Scientist: The target is a Rieske 2Fe-2S domain-containing protein from Myxococcota: MALRVRVCSRLDVQAGALKAFDVTGVTWPVLVTVVDGEVVAVPGVCPHEDVGLATARLDRGELTCPGHGYVFDLRDGKCAHDPTLLLRRYPVTIVGGEIYVDLL

The starting antibody Fv, numbered sequentially along each chain, is: VH: EVQLQQSGAELVRPGASVKLSCTASGFTDTFFEFHWVKQRPEQGLEWIGRIITLDGDTEYDPSFQGKATITADTSSNTAYLELSSLTSEDTAVYYCTRDKGNSLSDMDYWGQGTSVTVSS VL: DIQMTQSPASLSASVGETVTITCRASGNINDFLAWYQQKQGKSPQLLVYNAYRLADGVPSRFSGSGSGTQYSLKINSLQPEDFGSYYCQHMDDTSTYTFGGGTKLEVK

Backbone model:
Amino acid sequence: MALRVRVCSRLDVQAGALKAFDVTGVTWPVLVTVVDGEVVAVPGVCPHEDVGLATARLDRGELTCPGHGYVFDLRDGKCAHDPTLLLRRYPVTIVGGEIYVDLL
Amino acid sequence: EVQLQQSGAELVRPGASVKLSCTASGFTDTFFEFHWVKQRPEQGLEWIGRIITLDGDTEYDPSFQGKATITADTSSNTAYLELSSLTSEDTAVYYCTRDKGNSLSDMDYWGQGTSVTVSS
Amino acid sequence: DIQMTQSPASLSASVGETVTITCRASGNINDFLAWYQQKQGKSPQLLVYNAYRLADGVPSRFSGSGSGTQYSLKINSLQPEDFGSYYCQHMDDTSTYTFGGGTKLEVK
């Protein structure tokens, strides 16, 4: 039961820029950036604890949670500090210049 | 495995119309877009237009307005290119193409091409 | 509307040489540029996307470079299978495409 939503234009995203988009009915925003030429979308909440990631530091495809400084590699969602933690990546579809994300 | 399979070669007379097809297989996504590209003999690639299957939205290069009509049938994963009022300038190979759906600028998948020959 | 000017239109080179093909856009295209190879009688194949990234299975002797309005495709140490035609391509924000005029790479 996937919920597919339009989050932004492809022009709204570029490497090194992390943008947050609110989705109706979803507590945390969807965060979007570009890593290695691919659009990546993740939940705006840290899987270690309920800390928002919208203000997280993004550096060369790595996202640092503002809570305890846990680092997630956006290429695969893996945490540098805890191998049991995964920042899930939403499936992304780009159609007609618009970026869509499958929630859940 | 993703494949784009195009309809067979066409030999047609000037002034007629022709409708080419492109059927996608191996996709699990219902959101996609098809592009059509023309290549005249010994010439470069010319983008004709595209269709977005979600809502049937089309865009055309201005030079193909009135010449080309792109449609799709989502139930069969098939896109169509209709060319009207054919002239010798329409003699070309016509390709369908589409991206992976998550790339910023790519035509990753190409059909084998359909040759259209307009002769009297 | 962005226009793409590709040069040279044709190029003769020998196996083992290094060649460079360029595309100039009429305005900033922000690295939304791809390179395609087309061998005689075949469909085009994607080589490079997002200006720099090699498509799957493309040998590392191919590389893309550039920014803004000027981009290049470099082929190091040409192999016999590299002869054919090359095209750059830009896609805009409405999924409309513009191809460069092409470069025919022939064996010398």
């Amino acid at each position: 039961m996937a919920l597919r939503v339009r989050v932004c234009s492809r022009l709204d995203v570029q490497a090194g820029a992390l943008k947050a988009f609110d989705v109706t009915g979803v507590t945390w925003p969807v965060l979007v950036t570009v890593v290695d030429g691919e659009v990546v979308a993740v939940p705006g909440v840290c899987p270690h604890e309920d800390v928002g990631l919208a203000t997280a530091r993004l550096d060369r495809g790595e996202l640092t949670c503002p809570g305890h400084g846990y680092v997630f590699d956006l290429r695969d969602g893996k945490c540098a500090h805890d191998p049991t933690l995964l920042l899930r990546r939403y499936p992304v579809t780009i159609v007609g210049g618009e970026i869509y994300v499958d929630l859940l | 495995e993703v494949q784009l399979q195009q309809s067979g070669a066409e030999l047609v007379r000037p002034g007629a119309s022709v409708k080419l097809s492109c059927t996608a297989s191996g996709f699990t996504d219902t959101f996609f877009e098809f592009h059509w590209v023309k290549q005249r003999p010994e010439q470069g690639l010319e983008w004709i237009g595209r269709i977005i299957t979600l809502d049937g939205d089309t865009e055309y290069d201005p030079s193909f307005q009135g010449k080309a009509t792109i449609t799709a049938d989502t139930s069969s994963n098939t896109a169509y290119l209709e060319l009207s009022s054919l002239t010798s300038e329409d003699t070309a190979v016509y390709y369908c193409t589409r991206d992976k759906g998550n790339s910023l600028s790519d035509m990753d998948y190409w059909g084998q091409g359909t040759s259209v020959t307009v002769s009297s | 509307d962005i226009q793409m000017t590709q040069s040279p239109a044709s190029l003769s080179a020998s196996v083992g040489e290094t060649v460079t093909i360029t595309c100039r856009a009429s305005g900033n295209i922000n690295d939304f540029l791809a390179w395609y190879q087309q061998k005689q009688g075949k469909s085009p194949q994607l080589l490079v996307y997002n200006a720099y990234r090699l498509a799957d299975g493309v040998p590392s002797r191919f590389s893309g470079s550039g920014s803004g309005t000027q981009y290049s495709l470099k082929i190091n140490s040409l192999q016999p299978e590299d002869f054919g035609s090359y095209y750059c391509q830009h896609m805009d924000d409405t999924s409309t495409y513009t191809f460069g005029g092409g470069t025919k790479l022939e064996v010398k």

Colleague: All structures and binding outcomes here are model predictions, not measurements.

Scientist: I need a binder at least as good as the starting design. Does light A55K, in CDR-L2, clear that bar?

Colleague: Light Ala55 has no assignable contacts, because the starting design cannot be placed reliably on the target. The mutant is predicted to roughly match it. The pose stays uncertain with lysine, and the start remains the incumbent.

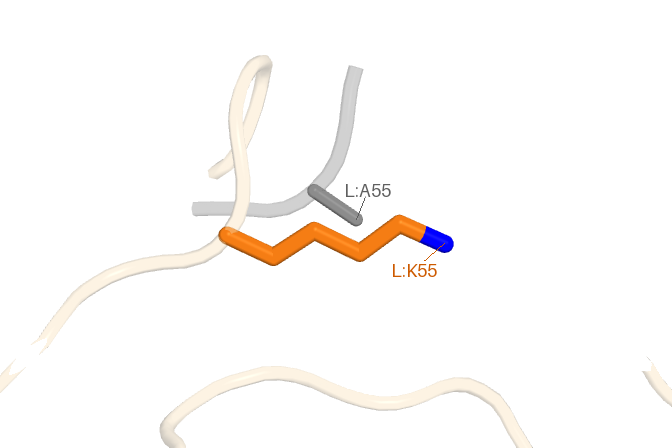
Light A55K, with no target residue near enough to draw; close-ups show old side chains in gray, new ones in orange and target residues in blue. In every panel, a dashed line is a polar contact in that particular model; the text goes by what most predictions agree on, which may be fewer bonds.

Scientist: Is heavy F31D+E33L+D99I bad news for binding?

Colleague: The partners of these CDR-H1 and CDR-H3 residues are unknown, but yes, predicted binding is worse. The mutant removes an aromatic ring and rearranges charges, though without a dependable pose no contact explains the decline.

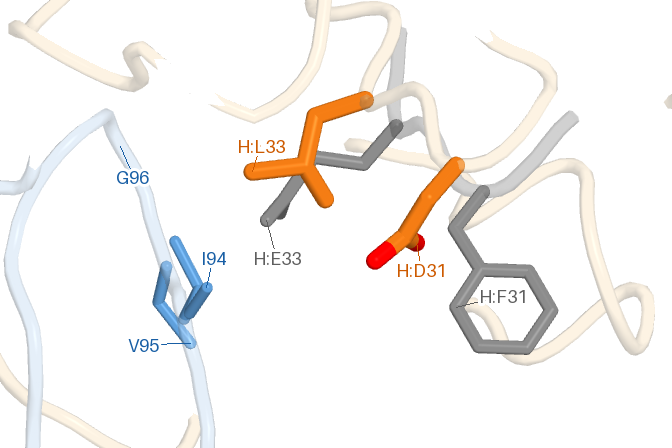
Heavy F31D+E33L by target Ile94, Val95 and Gly96, with the old binder laid onto the new pose.

Scientist: Characterise the outcome of heavy F32I+I52L.

Colleague: Neither heavy Phe32 in CDR-H1 nor heavy Ile52 in CDR-H2 has defined contacts, and modelled binding is impaired. Both positions stay hydrophobic, so shape may matter, but the pose remains unresolved.

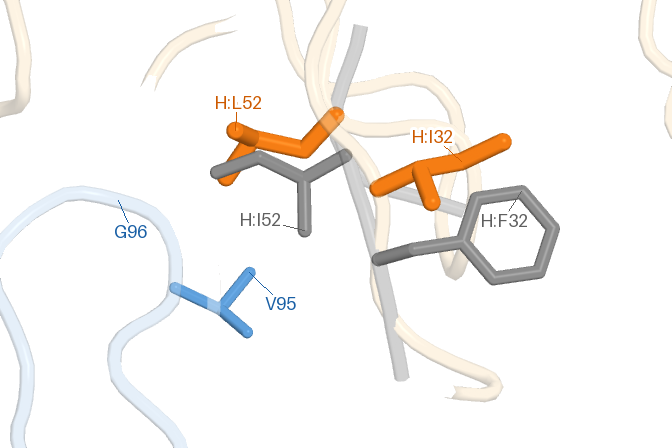
Heavy F32I+I52L near target Val95 and Gly96.

Scientist: Does heavy E33F + light M91Y at least equal the incumbent?

Colleague: Again the original residues have no trustworthy contacts, and no, it is predicted to fall short. Adding aromatic rings to CDR-H1 and CDR-L3 does not settle the pose, leaving the cause open.

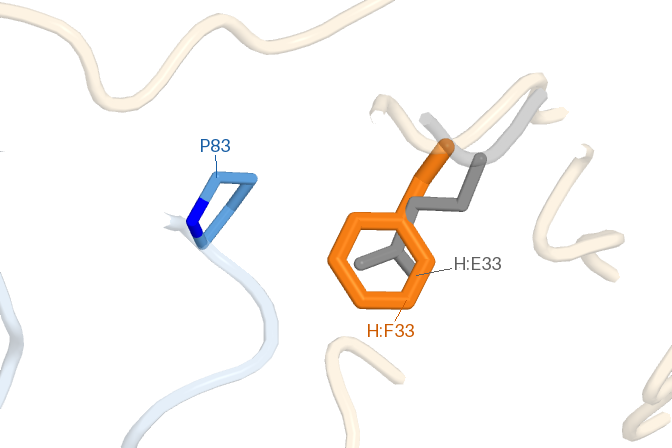
Heavy E33F by target Pro83, with the old binder laid onto the new pose.

Scientist: Does heavy S103T, in CDR-H3, hurt binding?

Colleague: The serine's contacts are undefined. No, this is very good news: predicted binding is far better, and the mutant becomes the incumbent. A pose emerges with heavy Thr103 resting against Gly37 in a target loop. Threonine keeps the hydroxyl and adds a methyl group, which may steady CDR-H3 and fit the surface that glycine leaves exposed.

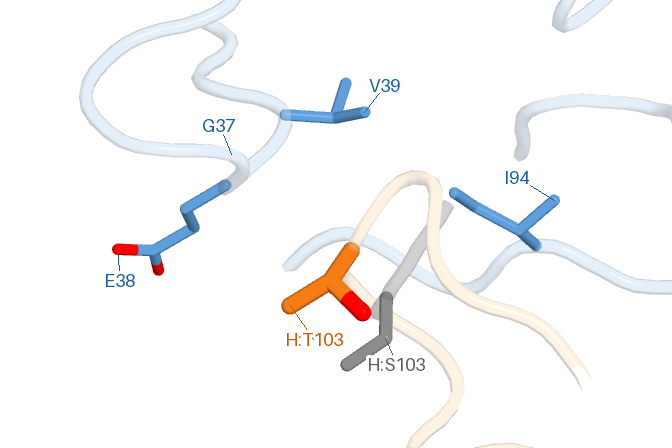
Heavy S103T with target Gly37, Glu38, Val39 and Ile94.

Scientist: On that background, what is the outcome of heavy T53P + light F32W+R53N?

Colleague: Heavy Thr53 has no consistent target contact, light Phe32 meets target Leu11, and light Arg53 lies against target Asp36 and Gly37. Computed binding improves, so all three substitutions carry forward.

Light Trp32 now covers both Arg10 and Leu11 on a target helix, plausibly through its broader ring. Light Asn53 gives up Asp36 but hydrogen-bonds to the Gly37 backbone. Heavy Pro53 still makes no lasting contact, and the heavy Leu104 backbone loses a hydrogen bond to target Arg10. No substitution can be credited alone.

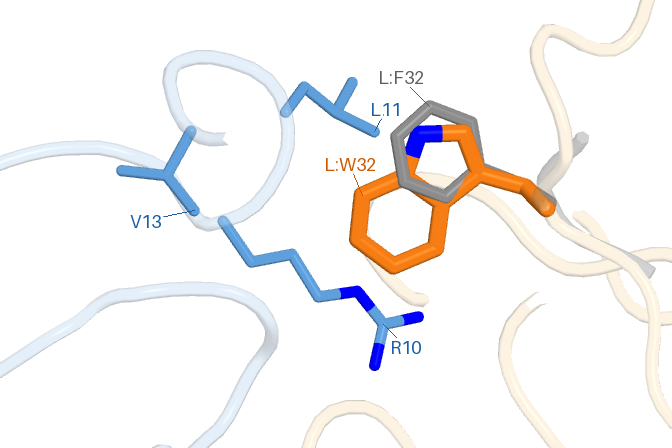
Light F32W with target Arg10, Leu11 and Val13.

Scientist: Heavy Gly101 shares a backbone hydrogen bond with Ile94 on a target strand. Does heavy G101P hold the incumbent's level?

Colleague: No, it falls short in the prediction. Heavy Pro101 has no stable contact and light Asn53 no longer rests on target Gly37, although light Ser95 reaches target Gly96. Proline lacks an amide hydrogen and restricts the backbone, either of which could spoil the pairing with that strand.

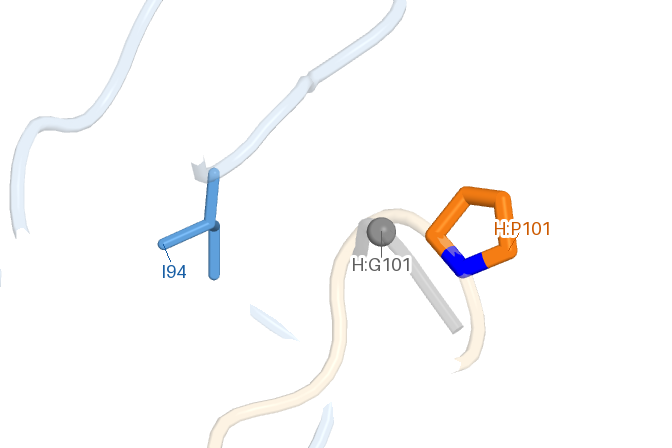
Heavy G101P beside target Ile94.

Scientist: Is heavy D29L+F32Y+T103I bad news?

Colleague: Heavy Asp29 forms a salt bridge with target Arg4, heavy Phe32 grazes target Val95, and heavy Thr103 now just brushes target Gly37, Glu38 and Ile94. Yes, replacing them is predicted to be far worse, and the pose becomes unreliable. Losing the aspartate's charge or the threonine's hydroxyl could be responsible, but their effects are not separated.

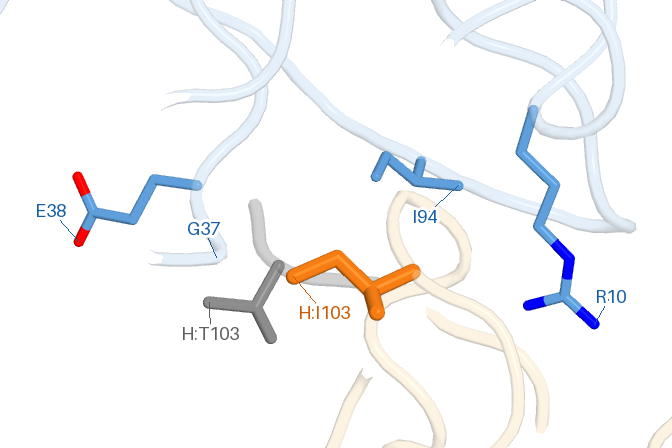
Heavy T103I by target Arg10, Gly37, Glu38 and Ile94, with the mutant laid onto the earlier pose.

Scientist: How does heavy F32Y + light M91V come out?

Colleague: Heavy Phe32 skims target Val95, and light Met91 skims target Arg10. Predicted binding is impaired. Tyrosine and valine keep those same faint contacts, so the contacts do not explain the loss.

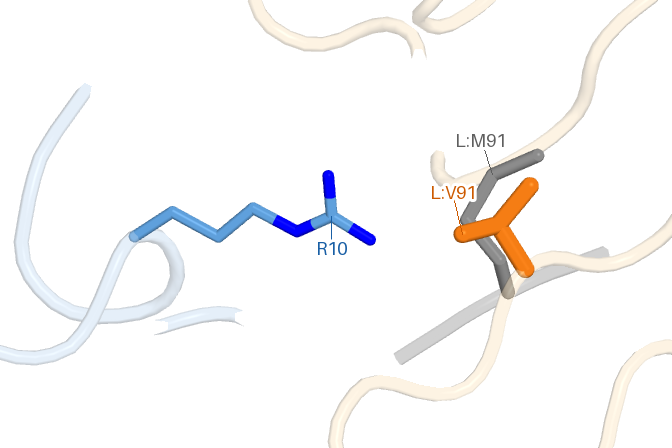
Light M91V beside target Arg10.

Scientist: Heavy Asp99 lightly touches target Ile94, while heavy Asn102 pairs backbone to backbone with target Val39. Does heavy D99I+N102Y clear the bar?

Colleague: No, modelled binding falls far short. Heavy Ile99 makes no regular contact, and heavy Tyr102 only brushes target Glu38 and Ile94. Also lost are the contacts of heavy Leu104 with target Val34 and light Trp32 with target Leu11, and the salt bridge from heavy Asp106 to target Arg10.

In exchange, heavy Glu33 meets target Val95, and light Tyr49 and Asn50 hydrogen-bond to target Glu38 and Gly37, respectively. The bulkier CDR-H3 probably shifts the interface into a poorer fit.

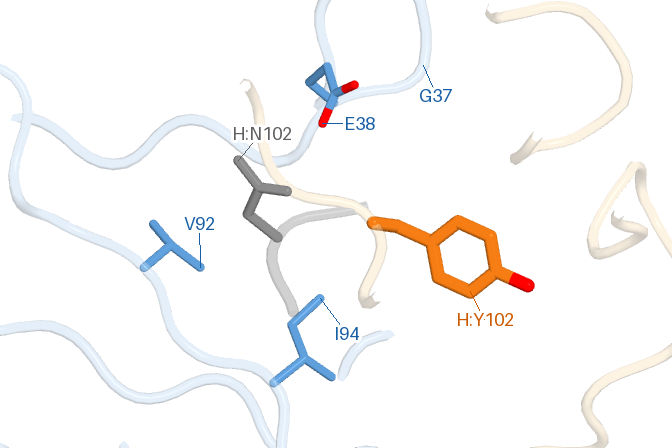
Heavy N102Y with target Gly37, Glu38, Val92 and Ile94.

Scientist: Heavy Glu33 hydrogen-bonds to the backbone of Gly96 in a target loop. Is heavy E33V harmful?

Colleague: Yes, severely so in the prediction, and no credible pose remains. Valine's short, nonpolar side chain cannot accept that hydrogen bond, which suggests the bond helps anchor CDR-H1.

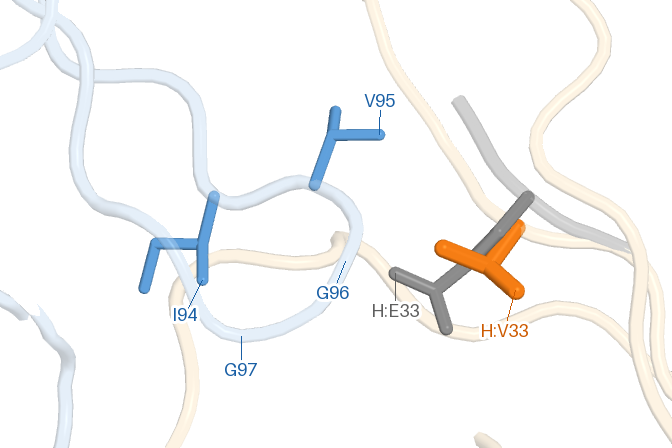
Heavy E33V by target Ile94, Val95, Gly96 and Gly97, with the mutant laid onto the earlier pose.

Scientist: Heavy Ile52 sits against target Val95. Characterise the effect of heavy I52N.

Colleague: Computed binding is greatly impaired, and the binder's placement becomes uncertain. Asparagine is similar in size but polar, so this strand valine likely needs a hydrophobic partner.

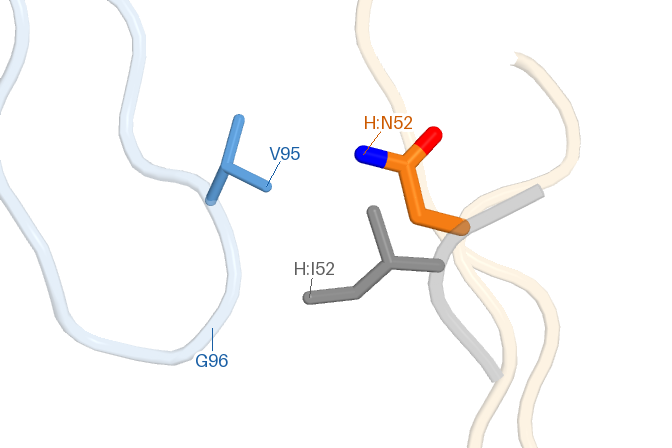
Heavy I52N near target Val95 and Gly96.

Scientist: Is heavy L104Y + light W32I+N53I at least as good as the incumbent?

Colleague: Heavy Leu104 nestles against target Val34 and Val39, light Trp32 covers target Arg10 and Leu11, and light Asn53 bonds to target Gly37. No, the mutant is predicted to be far worse, with no settled pose. Tyrosine may crowd the valines, while the isoleucines offer neither a broad ring nor a side-chain hydrogen bond. Any of these could contribute.

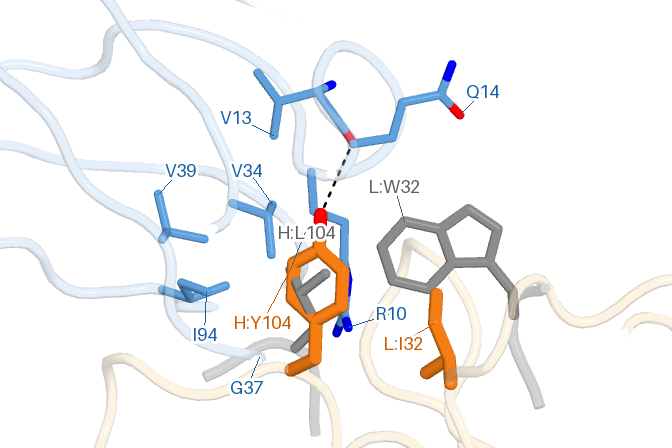
Heavy L104Y + light W32I among target residues including Arg10, Val34, Gly37 and Val39.

Scientist: Does heavy D29N+G101R + light D93K spell trouble?

Colleague: Heavy Asp29 bridges to target Arg4, heavy Gly101 pairs with target Ile94, and light Asp93 touches target Leu11. Yes, expected binding is much worse, and the pose is no longer defined. Every substitution makes the binder more positive, which may suit a site bearing Arg4 and Arg10 poorly, though losing glycine's flexibility could also matter.

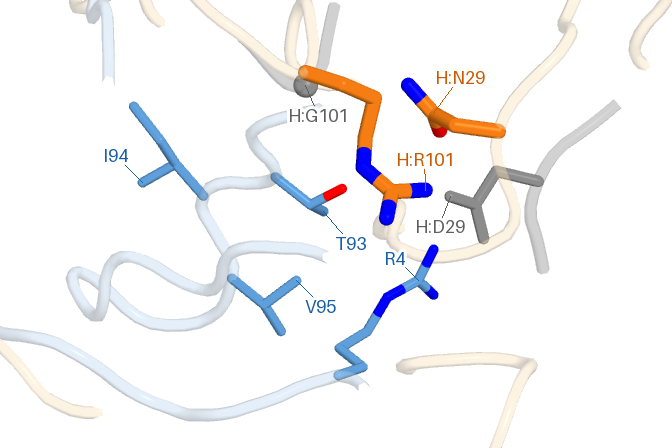
Heavy D29N+G101R with target Arg4, Thr93, Ile94 and Val95.

Scientist: What is the outcome of heavy D29F alone, at the position that forms the salt bridge with target Arg4?

Colleague: Predicted binding is greatly impaired, with no reliable pose. Leucine, asparagine and phenylalanine here all remove the charge and all appear in far worse mutants. This isolated substitution is the clearest sign that the salt bridge matters.

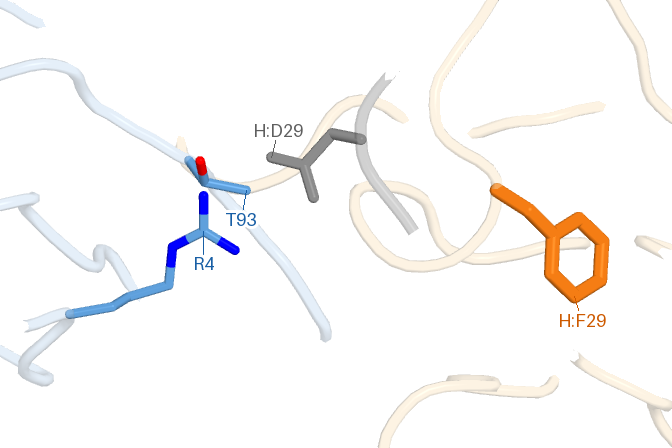
Heavy D29F by target Arg4 and Thr93, with the mutant laid onto the earlier pose.

Scientist: Does heavy I52M+T103I + light D93T measure up to the incumbent?

Colleague: Heavy Ile52 contacts target Val95, heavy Thr103 grazes target Gly37, Glu38 and Ile94, and light Asp93 meets target Leu11. No, it falls far below in the model and cannot be placed with confidence. Both mutants carrying heavy Ile103 fare badly, hinting that the position needs something smaller or more polar, but neither isolates it.

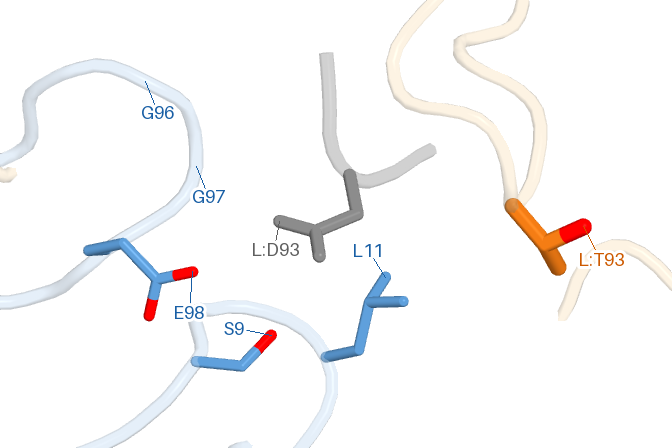
Light D93T by target Ser9, Leu11, Gly96, Gly97 and Glu98, with the mutant laid onto the earlier pose.

Scientist: Heavy Arg50 just reaches target Gly96, and heavy Gly101 has its backbone bond to target Ile94. Is heavy R50S+G101E bad news?

Colleague: Yes, predicted binding is worse. Neither new residue holds a contact. Heavy Asn102 loses its bond to target Val39 and light Asp93 leaves target Leu11, although the heavy Leu104 backbone bonds to target Arg10 and light Met91 meets target Gly97. As with proline, the Ile94 pairing disappears, so the loop may need a shape that glycine adopts most easily.

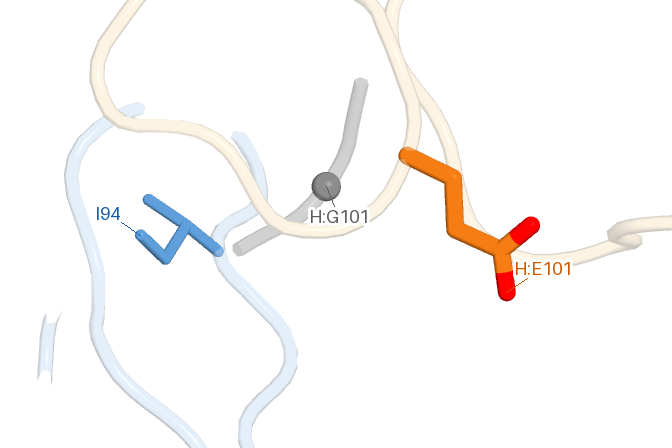
Heavy G101E beside target Ile94.

Scientist: Heavy Asp99 grazes target Ile94, and light Thr94 in CDR-L3 lies against target Gly96. Characterise heavy D99A + light T94S.

Colleague: Modelled binding improves, and this mutant becomes the incumbent. Heavy Ala99 has no persistent contact, while light Ser94 stays against Gly96, so these contacts do not explain the gain. Smaller side chains may let the loops settle. That would fit the poorer mutants carrying bulky heavy Ile99, but neither substitution is tested alone.

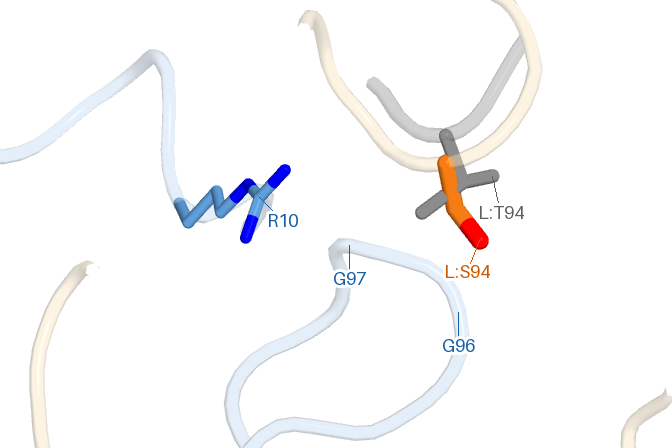
Light T94S with target Arg10, Gly96 and Gly97.

Scientist: Which design is best overall?

Colleague: The one carrying heavy T53P+D99A+S103T and light F32W+R53N+T94S. It is predicted to bind far better than the start, with moderate confidence in its interface. Its sequence is: VH: EVQLQQSGAELVRPGASVKLSCTASGFTDTFFEFHWVKQRPEQGLEWIGRIIPLDGDTEYDPSFQGKATITADTSSNTAYLELSSLTSEDTAVYYCTRAKGNTLSDMDYWGQGTSVTVSS VL: DIQMTQSPASLSASVGETVTITCRASGNINDWLAWYQQKQGKSPQLLVYNAYNLADGVPSRFSGSGSGTQYSLKINSLQPEDFGSYYCQHMDDSSTYTFGGGTKLEVK

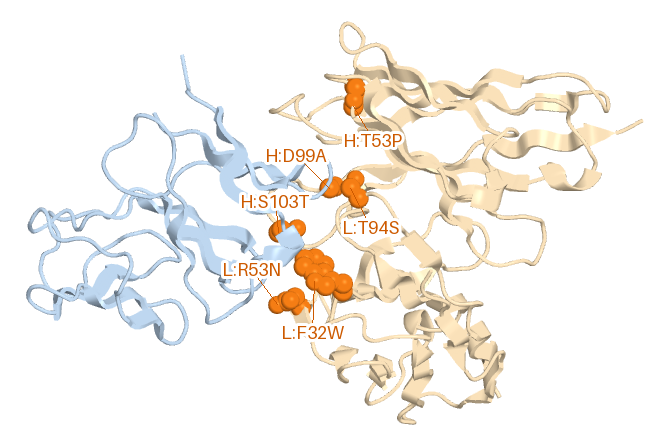
The whole final complex, with the target pale blue, the binder pale orange and side chains that differ from the start as orange spheres.

Scientist: What does this target want from a binder?

Colleague: The predictions favor a CDR-H3 that hydrogen-bonds backbone to backbone with the target: heavy Gly101 with Ile94, heavy Asn102 with Val39, and heavy Leu104 with Gly37. The asparagine also bonds to target Glu38, and the leucine covers target Val34 and Val39. Between them, threonine at heavy 103 gives the only gain traced to a single substitution.

Around that loop, they favor acids at heavy 29 and 106 facing target Arg4 and Arg10, and glutamate at heavy 33 for the target Gly96 backbone. Hydrophobic heavy Ile52 and Phe31 cover target Val95. On the light chain, the favored design sets a broad Trp32 against the target helix and a small Ser94 against target Gly96, though each arrives with other substitutions.

The predictions argue most directly against removing the acid at heavy 29 or 33, making heavy 52 polar, or replacing heavy Gly101. Combined mutants also caution against extra bulk in CDR-H3 and added positive charge near the target's arginines.